Designing a nanobody against glycine cleavage system H protein

Our target was the glycine cleavage system H protein from Uruburuella suis: MSASELYIGEDTDRQFVVVDLSKAATWELFERIRDGMAAIVPEYIPQFEGEYAGGVMSISGLQAEAFVQVSQIIMQACSAAVLQPFNADLKTALEADLRFKNAAV

We started from this nanobody, numbered sequentially along the chain: QVQLVESGGGLVRPGGSLRLSCAASGSTSGIIHMGWYRQAPGKQRELVARIGRRGNTDYADSVKGRFTISRDNAKNAVYLQMNSLKPEDTAVYYCNASVLRGRLYDYWGQGTQVTVSS

This is the structural model for those sequences.
């Protein structure tokens, strides 16, 4: 029961924003996000790991400042070959989120 | 805030089939997964089958090839077709819905008994 998606958050219509991934990409992204959270929002790591163990990878619960920093980690992680096929979808979903847009103001 | 109602359980002989149904009501917009767990007497509740938003499925090894999970998005319902039933499939089957709202919440039905006996 492994995750194969990243749940970003809800849009303004309360519809989930989700990026589909491969299993290999999901594992790679999980490790990079978790490692990055140690310096950004270490208190979220137990929730992130627990949900992943249950087959759900989600950053929907991040507060705005942490969301922006984690988004930058995700976009930089797309330099990895296994993540490059998902780069456009990840970038589009992250940059459309209000937590990201409001920080860009 | 999600209510789950199961139906379709019962008594069946080995090799038989049953179809379980579960309907979700209430605040259903946040459901990301629906599925079936089972619990036999003296055992821990275990995942049987799960279906996600995009129709991706996951099965316990013990039921692969025999059980099929499906959903009807319009009705917020999930179904478990159970074929080639064995005595070890005897358990209470629980419908589950996982709701994502900042964090993951699980909701459970009351359970429906499945008994496979000669």

Every structure and every effect on binding here was a computed prediction, plausible perhaps, but never measured.

In the first round, the binder received L100Y and R101E, and its predicted recognition of the target was far poorer. Leu100, in CDR3, had rested against the target's Tyr7, Phe16 and Ser58, while Arg101 sat near the target's Arg14. Reversing that charge looked attractive on paper, but the variant could not be placed reliably on the target, so we kept the starting design.

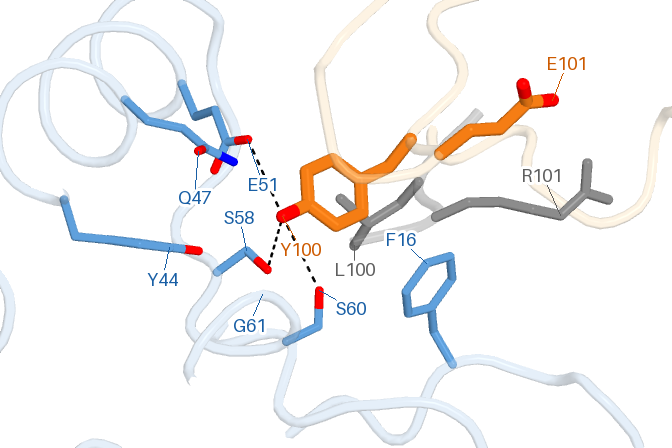
L100Y and R101E near the target's Phe16, Gln47 and Ser58, with old side chains gray, new ones orange and target residues blue. These views use one predicted model apiece and draw its polar contacts as dashes; the discussion ignores those that don't recur across predictions.

Round two brought S29A and L100Q, and the outcome was a steep decline in predicted binding. Ser29, in CDR1, had only grazed the target's Phe16. No dependable complex emerged, so it was only an inference that a polar amide made a poor replacement for leucine beside aromatic rings.

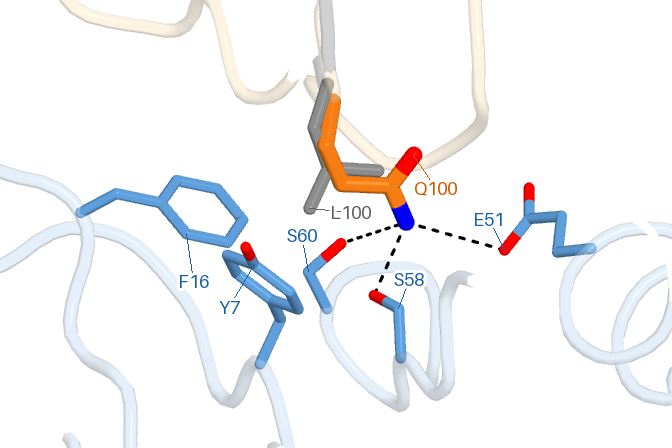
L100Q beside the target's Tyr7, Phe16 and Ser58.

For S29N, R53N, R54Y and L100F together, the computed verdict on affinity was a large drop. In CDR2, Arg53 had lain against the target's Tyr7 and Phe16, and Arg54 had formed salt bridges with its Glu5 and Asp20 and a hydrogen bond with its Ser4. Tyrosine could not supply that charge, but without a clear binding arrangement, no single substitution could be blamed.

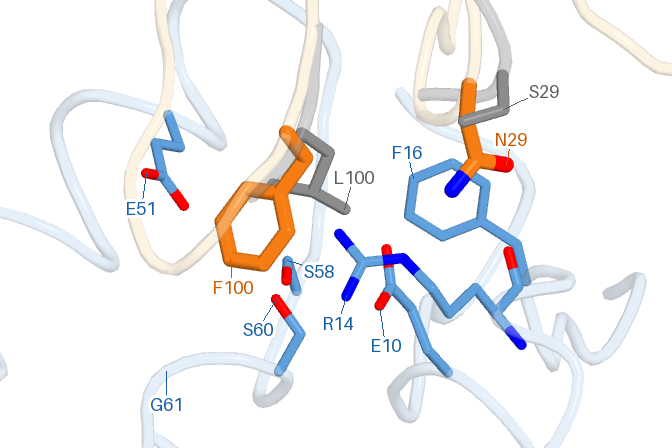
L100F and S29N, laid onto the earlier design's pose, near the target's Glu10, Phe16 and Ser58.

With R54Y, N56I, D58N and L104R, predicted affinity fell sharply. Besides removing the charge of Arg54, this round altered Asp58, which had hydrogen-bonded to the backbone of the target's Met1, and Leu104, which had nestled against the target's Glu51 and Val56. Where the new side chains would sit remained uncertain.

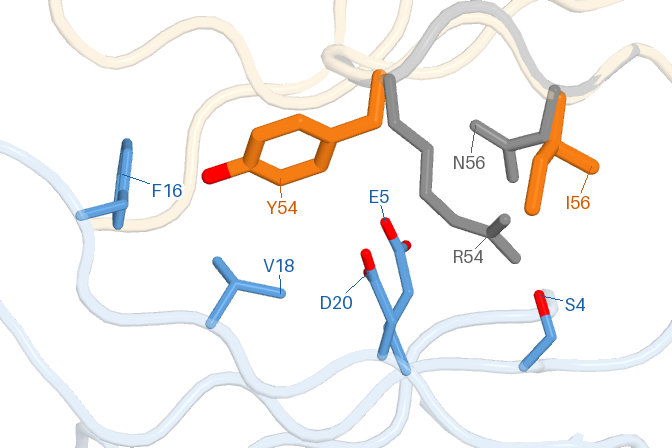
R54Y and N56I, laid onto the earlier design's pose, near the target's Ser4, Glu5 and Asp20.

In the variant carrying I31W, I32M, R101E and G102N, modelled recognition was much poorer, with no trustworthy fit. Ile32 had sat against the target's hydrophobic Tyr7, Phe16 and Val56, and the backbone of Gly102 had hydrogen-bonded to its Gln47. Losing isoleucine's branched shape or glycine's backbone freedom might have mattered, as might the bulk of Trp31.

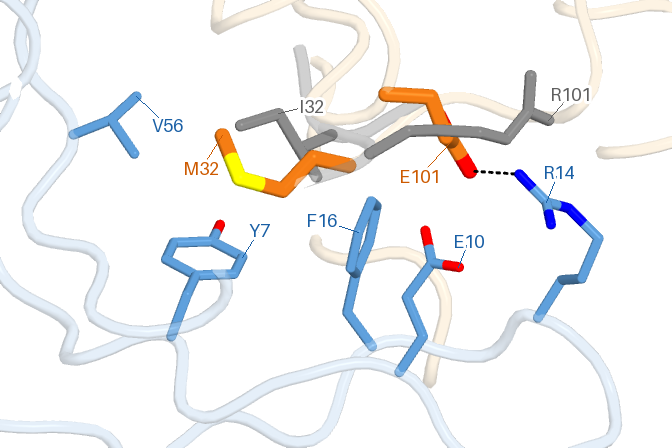
I32M and R101E near the target's Tyr7, Arg14, Phe16 and Val56.

Next came S29G, I31V, R50G and R53Y, and expected binding declined heavily. Glycine removed the side chain of Arg50, which had hydrogen-bonded to the backbone of the target's Gly54, and tyrosine replaced the flexible Arg53 beside the target's aromatic rings. The complex was too uncertain to separate these effects.

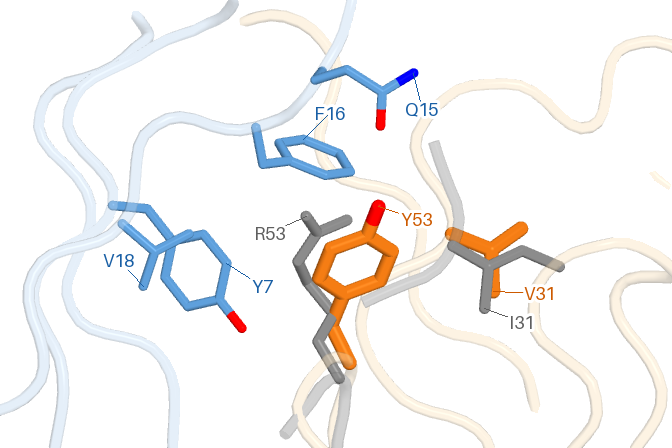
R53Y and I31V near the target's Tyr7, Phe16 and Val18.

For N56R with L100T, the affinity prediction was a decline from the best design so far, though a less severe one. Asn56 had made no lasting contact, and the variant found no convincing position. Threonine was perhaps too short and polar to cover the surface that Leu100 had occupied.

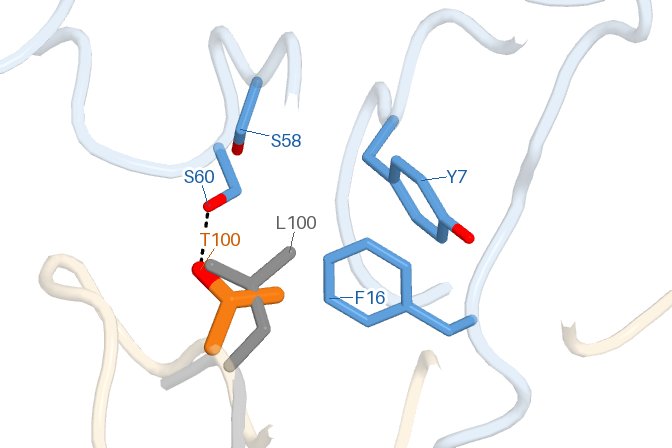
L100T beside the target's Tyr7, Phe16 and Ser58.

With D58E and L100F, computed affinity fell a long way. Both substitutions kept the general chemistry but added size, one beside the target's Met1 and the other beside its Tyr7 and Phe16. That suggested a problem of shape, although there was no reliable structure to check.

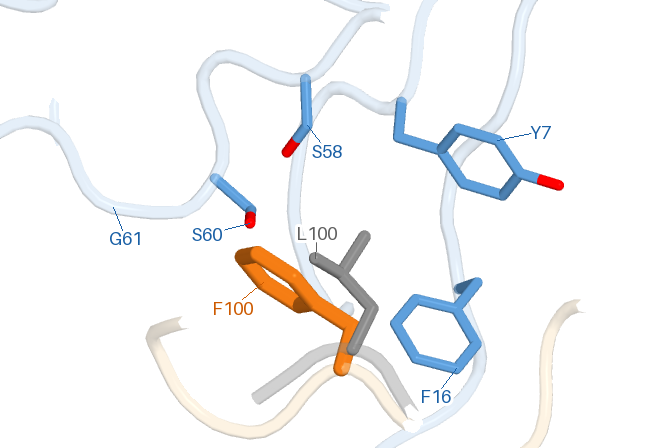
L100F, laid onto the earlier design's pose, near the target's Tyr7, Phe16 and Ser58.

In the G52K and L104Y variant, predicted recognition was poorer, and the binder's placement was unresolved. Gly52 had made no consistent contact, whereas Leu104 had touched the target's Val56 and used its own backbone to hydrogen-bond to the target's Glu51. A larger ring might have disturbed that arrangement, or the new lysine might have been unwelcome.

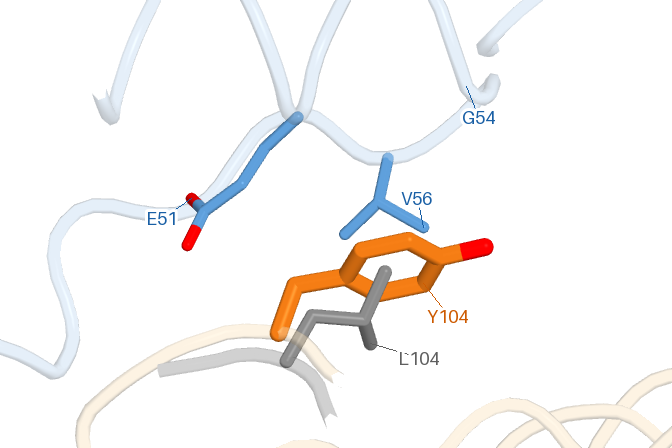
L104Y near the target's Glu51, Gly54 and Val56.

Round ten made a single substitution, L100N, and the outcome was a large decline in modelled binding. Here the loss belonged to one position. No credible complex formed, but asparagine is close to leucine in size and much more polar, so the target's Tyr7 and Phe16 probably needed a hydrophobic partner.

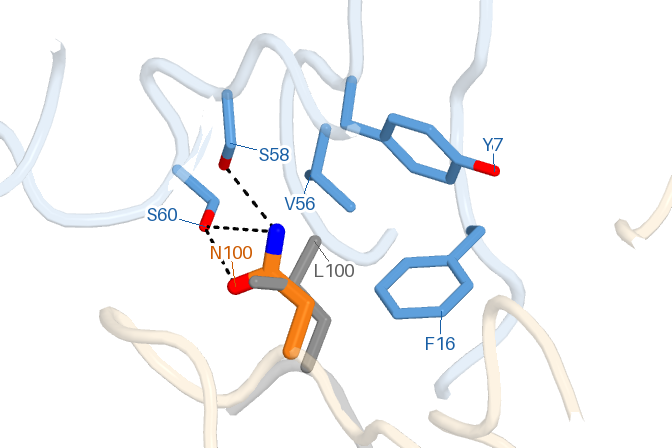
L100N beside the target's Tyr7, Phe16, Val56 and Ser58.

For L100F alone, the computed affinity was again far below that of the starting design. Hydrophobicity was apparently not enough. The new contacts could not be established, but a broad, rigid ring presumably failed to fit where branched leucine had.

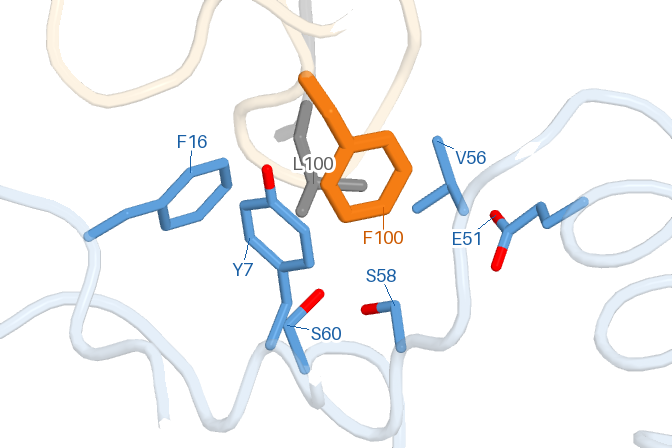
L100F beside the target's Tyr7, Phe16, Glu51 and Ser58.

With G30R, the predicted affinity of the binder rose. Gly30, in CDR1, had merely brushed the target's Phe16. Arg30 lay along the target's Phe16 and Glu10, formed a salt bridge with that glutamate, and hydrogen-bonded to the backbone of the target's Arg14. A long stalk with a positive tip seemed well suited to an aromatic ring beside an acid. This became the best design so far.

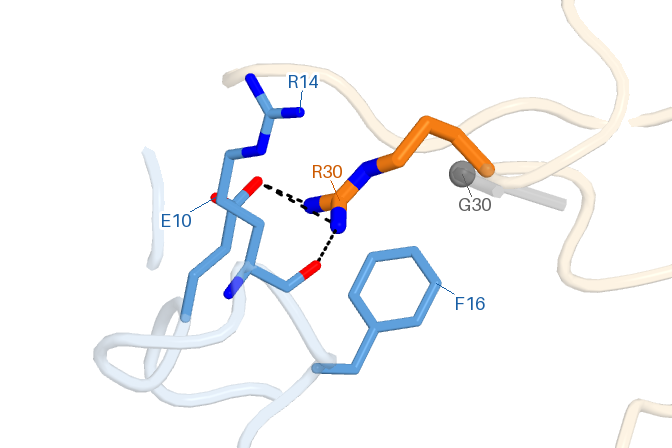
G30R with the target's Glu10, Arg14 and Phe16.

In the D106N variant of that design, predicted recognition was intact, about the same as before. Neither aspartate nor asparagine at this CDR3 position kept in touch with the target, so the charge seemed unimportant. The substitution was not carried forward.

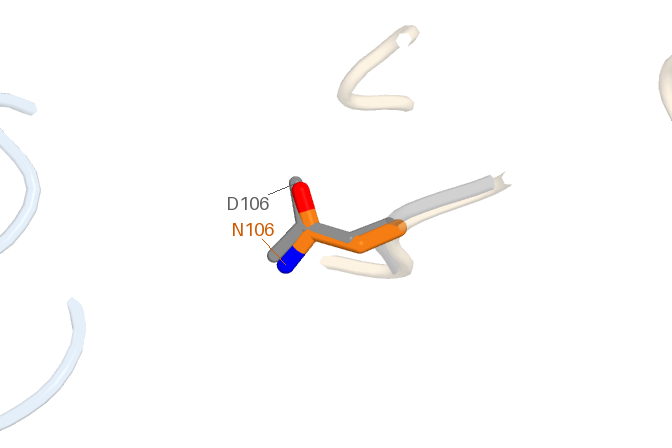
D106N, with no target residue close enough to be drawn.

The binder then received I32L and H33Y, and expected binding declined sharply. His33 had only skimmed the target's Gly55 and Val56, while Ile32 had sat on its hydrophobic patch. Even moving a methyl branch can spoil a close fit, but the variant had no dependable placement, and this round could not tell the two substitutions apart.

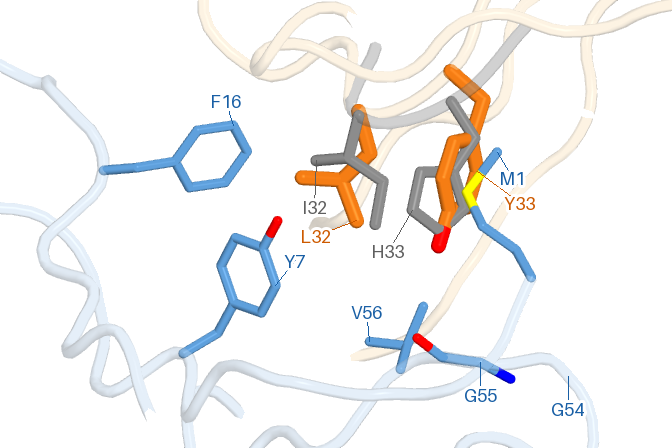
I32L and H33Y near the target's Tyr7, Phe16, Gly55 and Val56.

For T28I, G52Y, N56R and V99T, the affinity prediction was an improvement over the best design so far. Unlike the asparagine before it, Arg56 reached the target, hydrogen-bonding to Ser4 and to the backbones of Ser2 and Gly55. Tyr52 lightly met the target's Gly54 and Gly55, and Arg54 shifted its packing from the target's Asp20 to its Val18. Binder positions 28 and 99 still made no steady contact. Arg56 offered the most visible explanation, but was never tested alone. All four substitutions were kept.

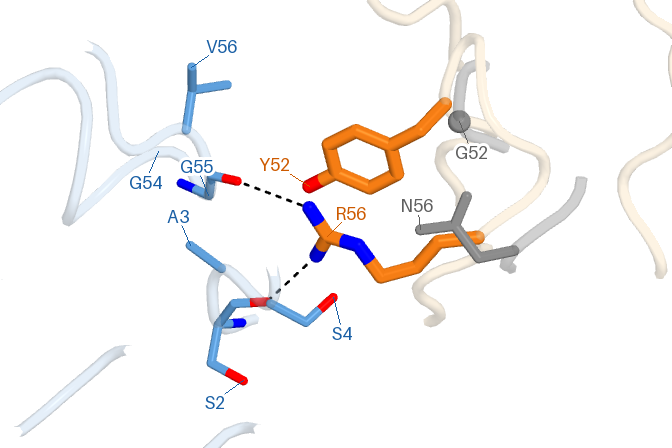
N56R and G52Y near the target's Ser2, Ser4, Gly54 and Gly55.

With R30H, H33R and the reversions Y52G and T99V, modelled affinity fell. His30 still touched the target's Phe16 and hydrogen-bonded to its Glu10, but the salt bridge and the bond to its Arg14 backbone were gone. Arg33 gained a hydrogen bond to the backbone of the target's Gly54 while Arg50 lost its own, perhaps through competition. The light contacts of Tyr52 also vanished, as did the bond from Arg56 to the target's Gly55.

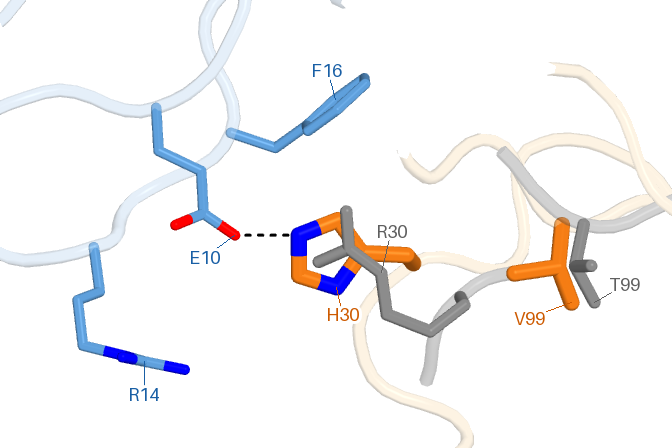
R30H and T99V, with the target's Glu10, Arg14 and Phe16.

In the variant with S29N, R50L, R53F and R56E, predicted recognition was far poorer than for the best design so far. Leu50 touched the target's Met1 but could not hydrogen-bond to its Gly54. Phe53 lost the contact that arginine had made with the target's Phe16, and Glu56 kept only the bond to its Ser4. Asn29 changed little, and Tyr52 settled closer to the target's Gly55. Removing these CDR2 arginines plausibly left backbone carbonyls without donors and made the loop less attractive to an acidic surface.

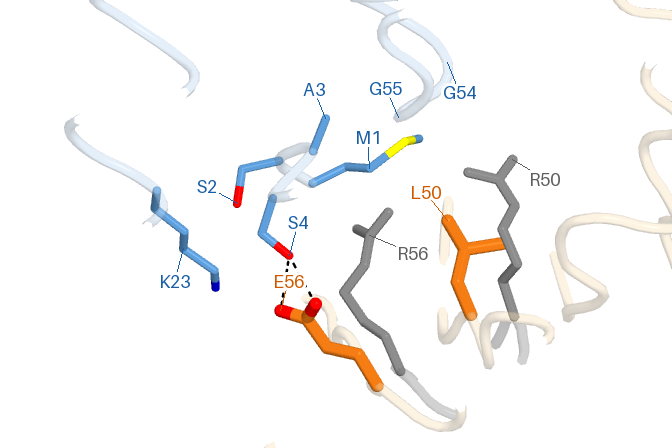
R56E and R50L near the target's Met1, Ser2, Ser4 and Gly54.

Another round introduced I32L, Y52K, R103G and Y105V, and the outcome was a large decline in computed binding, with no clear complex. Arg103 had leaned on the target's Gln47, a contact that glycine had no side chain to replace, while Tyr105 had made no regular contact. Leu32 and Lys52 had each appeared in an earlier loss, though never alone.

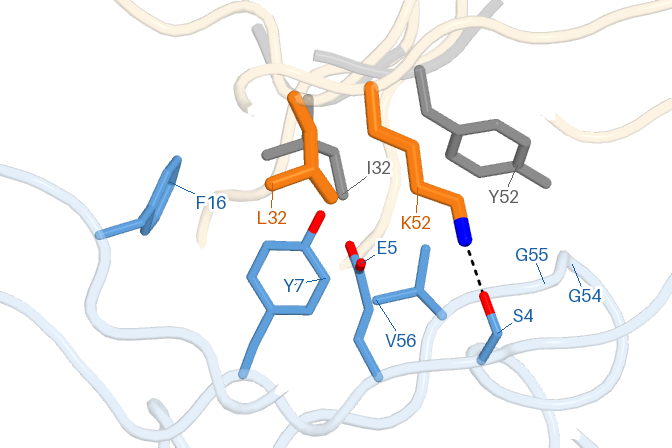
I32L and Y52K near the target's Tyr7, Phe16, Gly54 and Val56.

For H33Y with S98G, the verdict was an improvement in predicted affinity, and both were kept. Tyr33 pressed against the target's Val56, which histidine had scarcely reached. Binder position 98 made no steady contact before or after, and Arg56 gave up its bond to the target's Gly55. The larger ring may have helped, with glycine possibly making room for it. In hindsight, I32L became the likelier culprit in round fourteen.

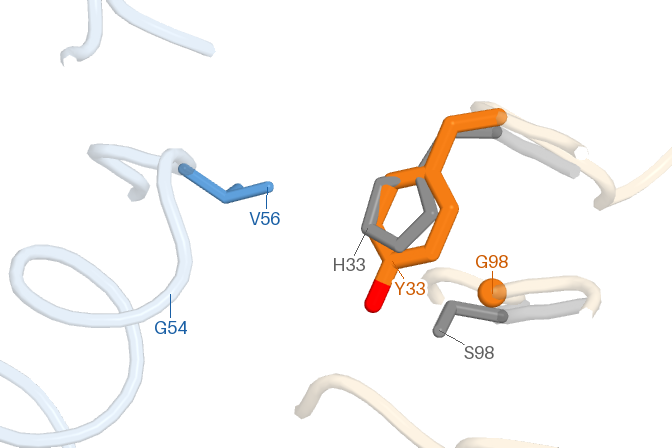
H33Y and S98G near the target's Gly54 and Val56.

That design was the best overall, predicted to bind far better than the start and with a confidently modelled interface. It carried T28I, G30R, H33Y, G52Y, N56R, S98G and V99T: QVQLVESGGGLVRPGGSLRLSCAASGSISRIIYMGWYRQAPGKQRELVARIYRRGRTDYADSVKGRFTISRDNAKNAVYLQMNSLKPEDTAVYYCNAGTLRGRLYDYWGQGTQVTVSS

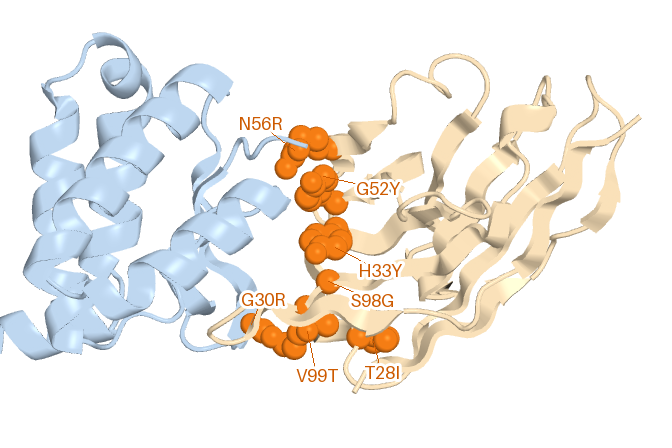
The final complex, with the target pale blue, the binder pale orange and the side chains that differ from the start as orange spheres.

So what did this target want? At the center, the predictions favored branched aliphatic side chains: Ile32 and Leu100 against the target's Tyr7 and Phe16, and Leu104 against its Glu51 and Val56. Tyr33, introduced alongside Gly98, extended that surface, and the backbones of Gly102 and Leu104 tied CDR3 to the target's Gln47 and Glu51.

Around that center, the predictions favored long, positive hydrogen-bond donors: Arg30 for the target's Glu10, Arg54 for its Glu5 and Asp20, Arg50 for its Gly54 backbone, and Arg56 for its Ser2 and Ser4, with Arg53 resting on its Phe16. Of these, only Arg30 was tested by itself.

The clearest thing to avoid was a polar or aromatic replacement for Leu100. Reshaping Ile32, replacing Leu104 or stripping arginines from CDR2 also went with weaker predicted binding every time, though always in company with other substitutions.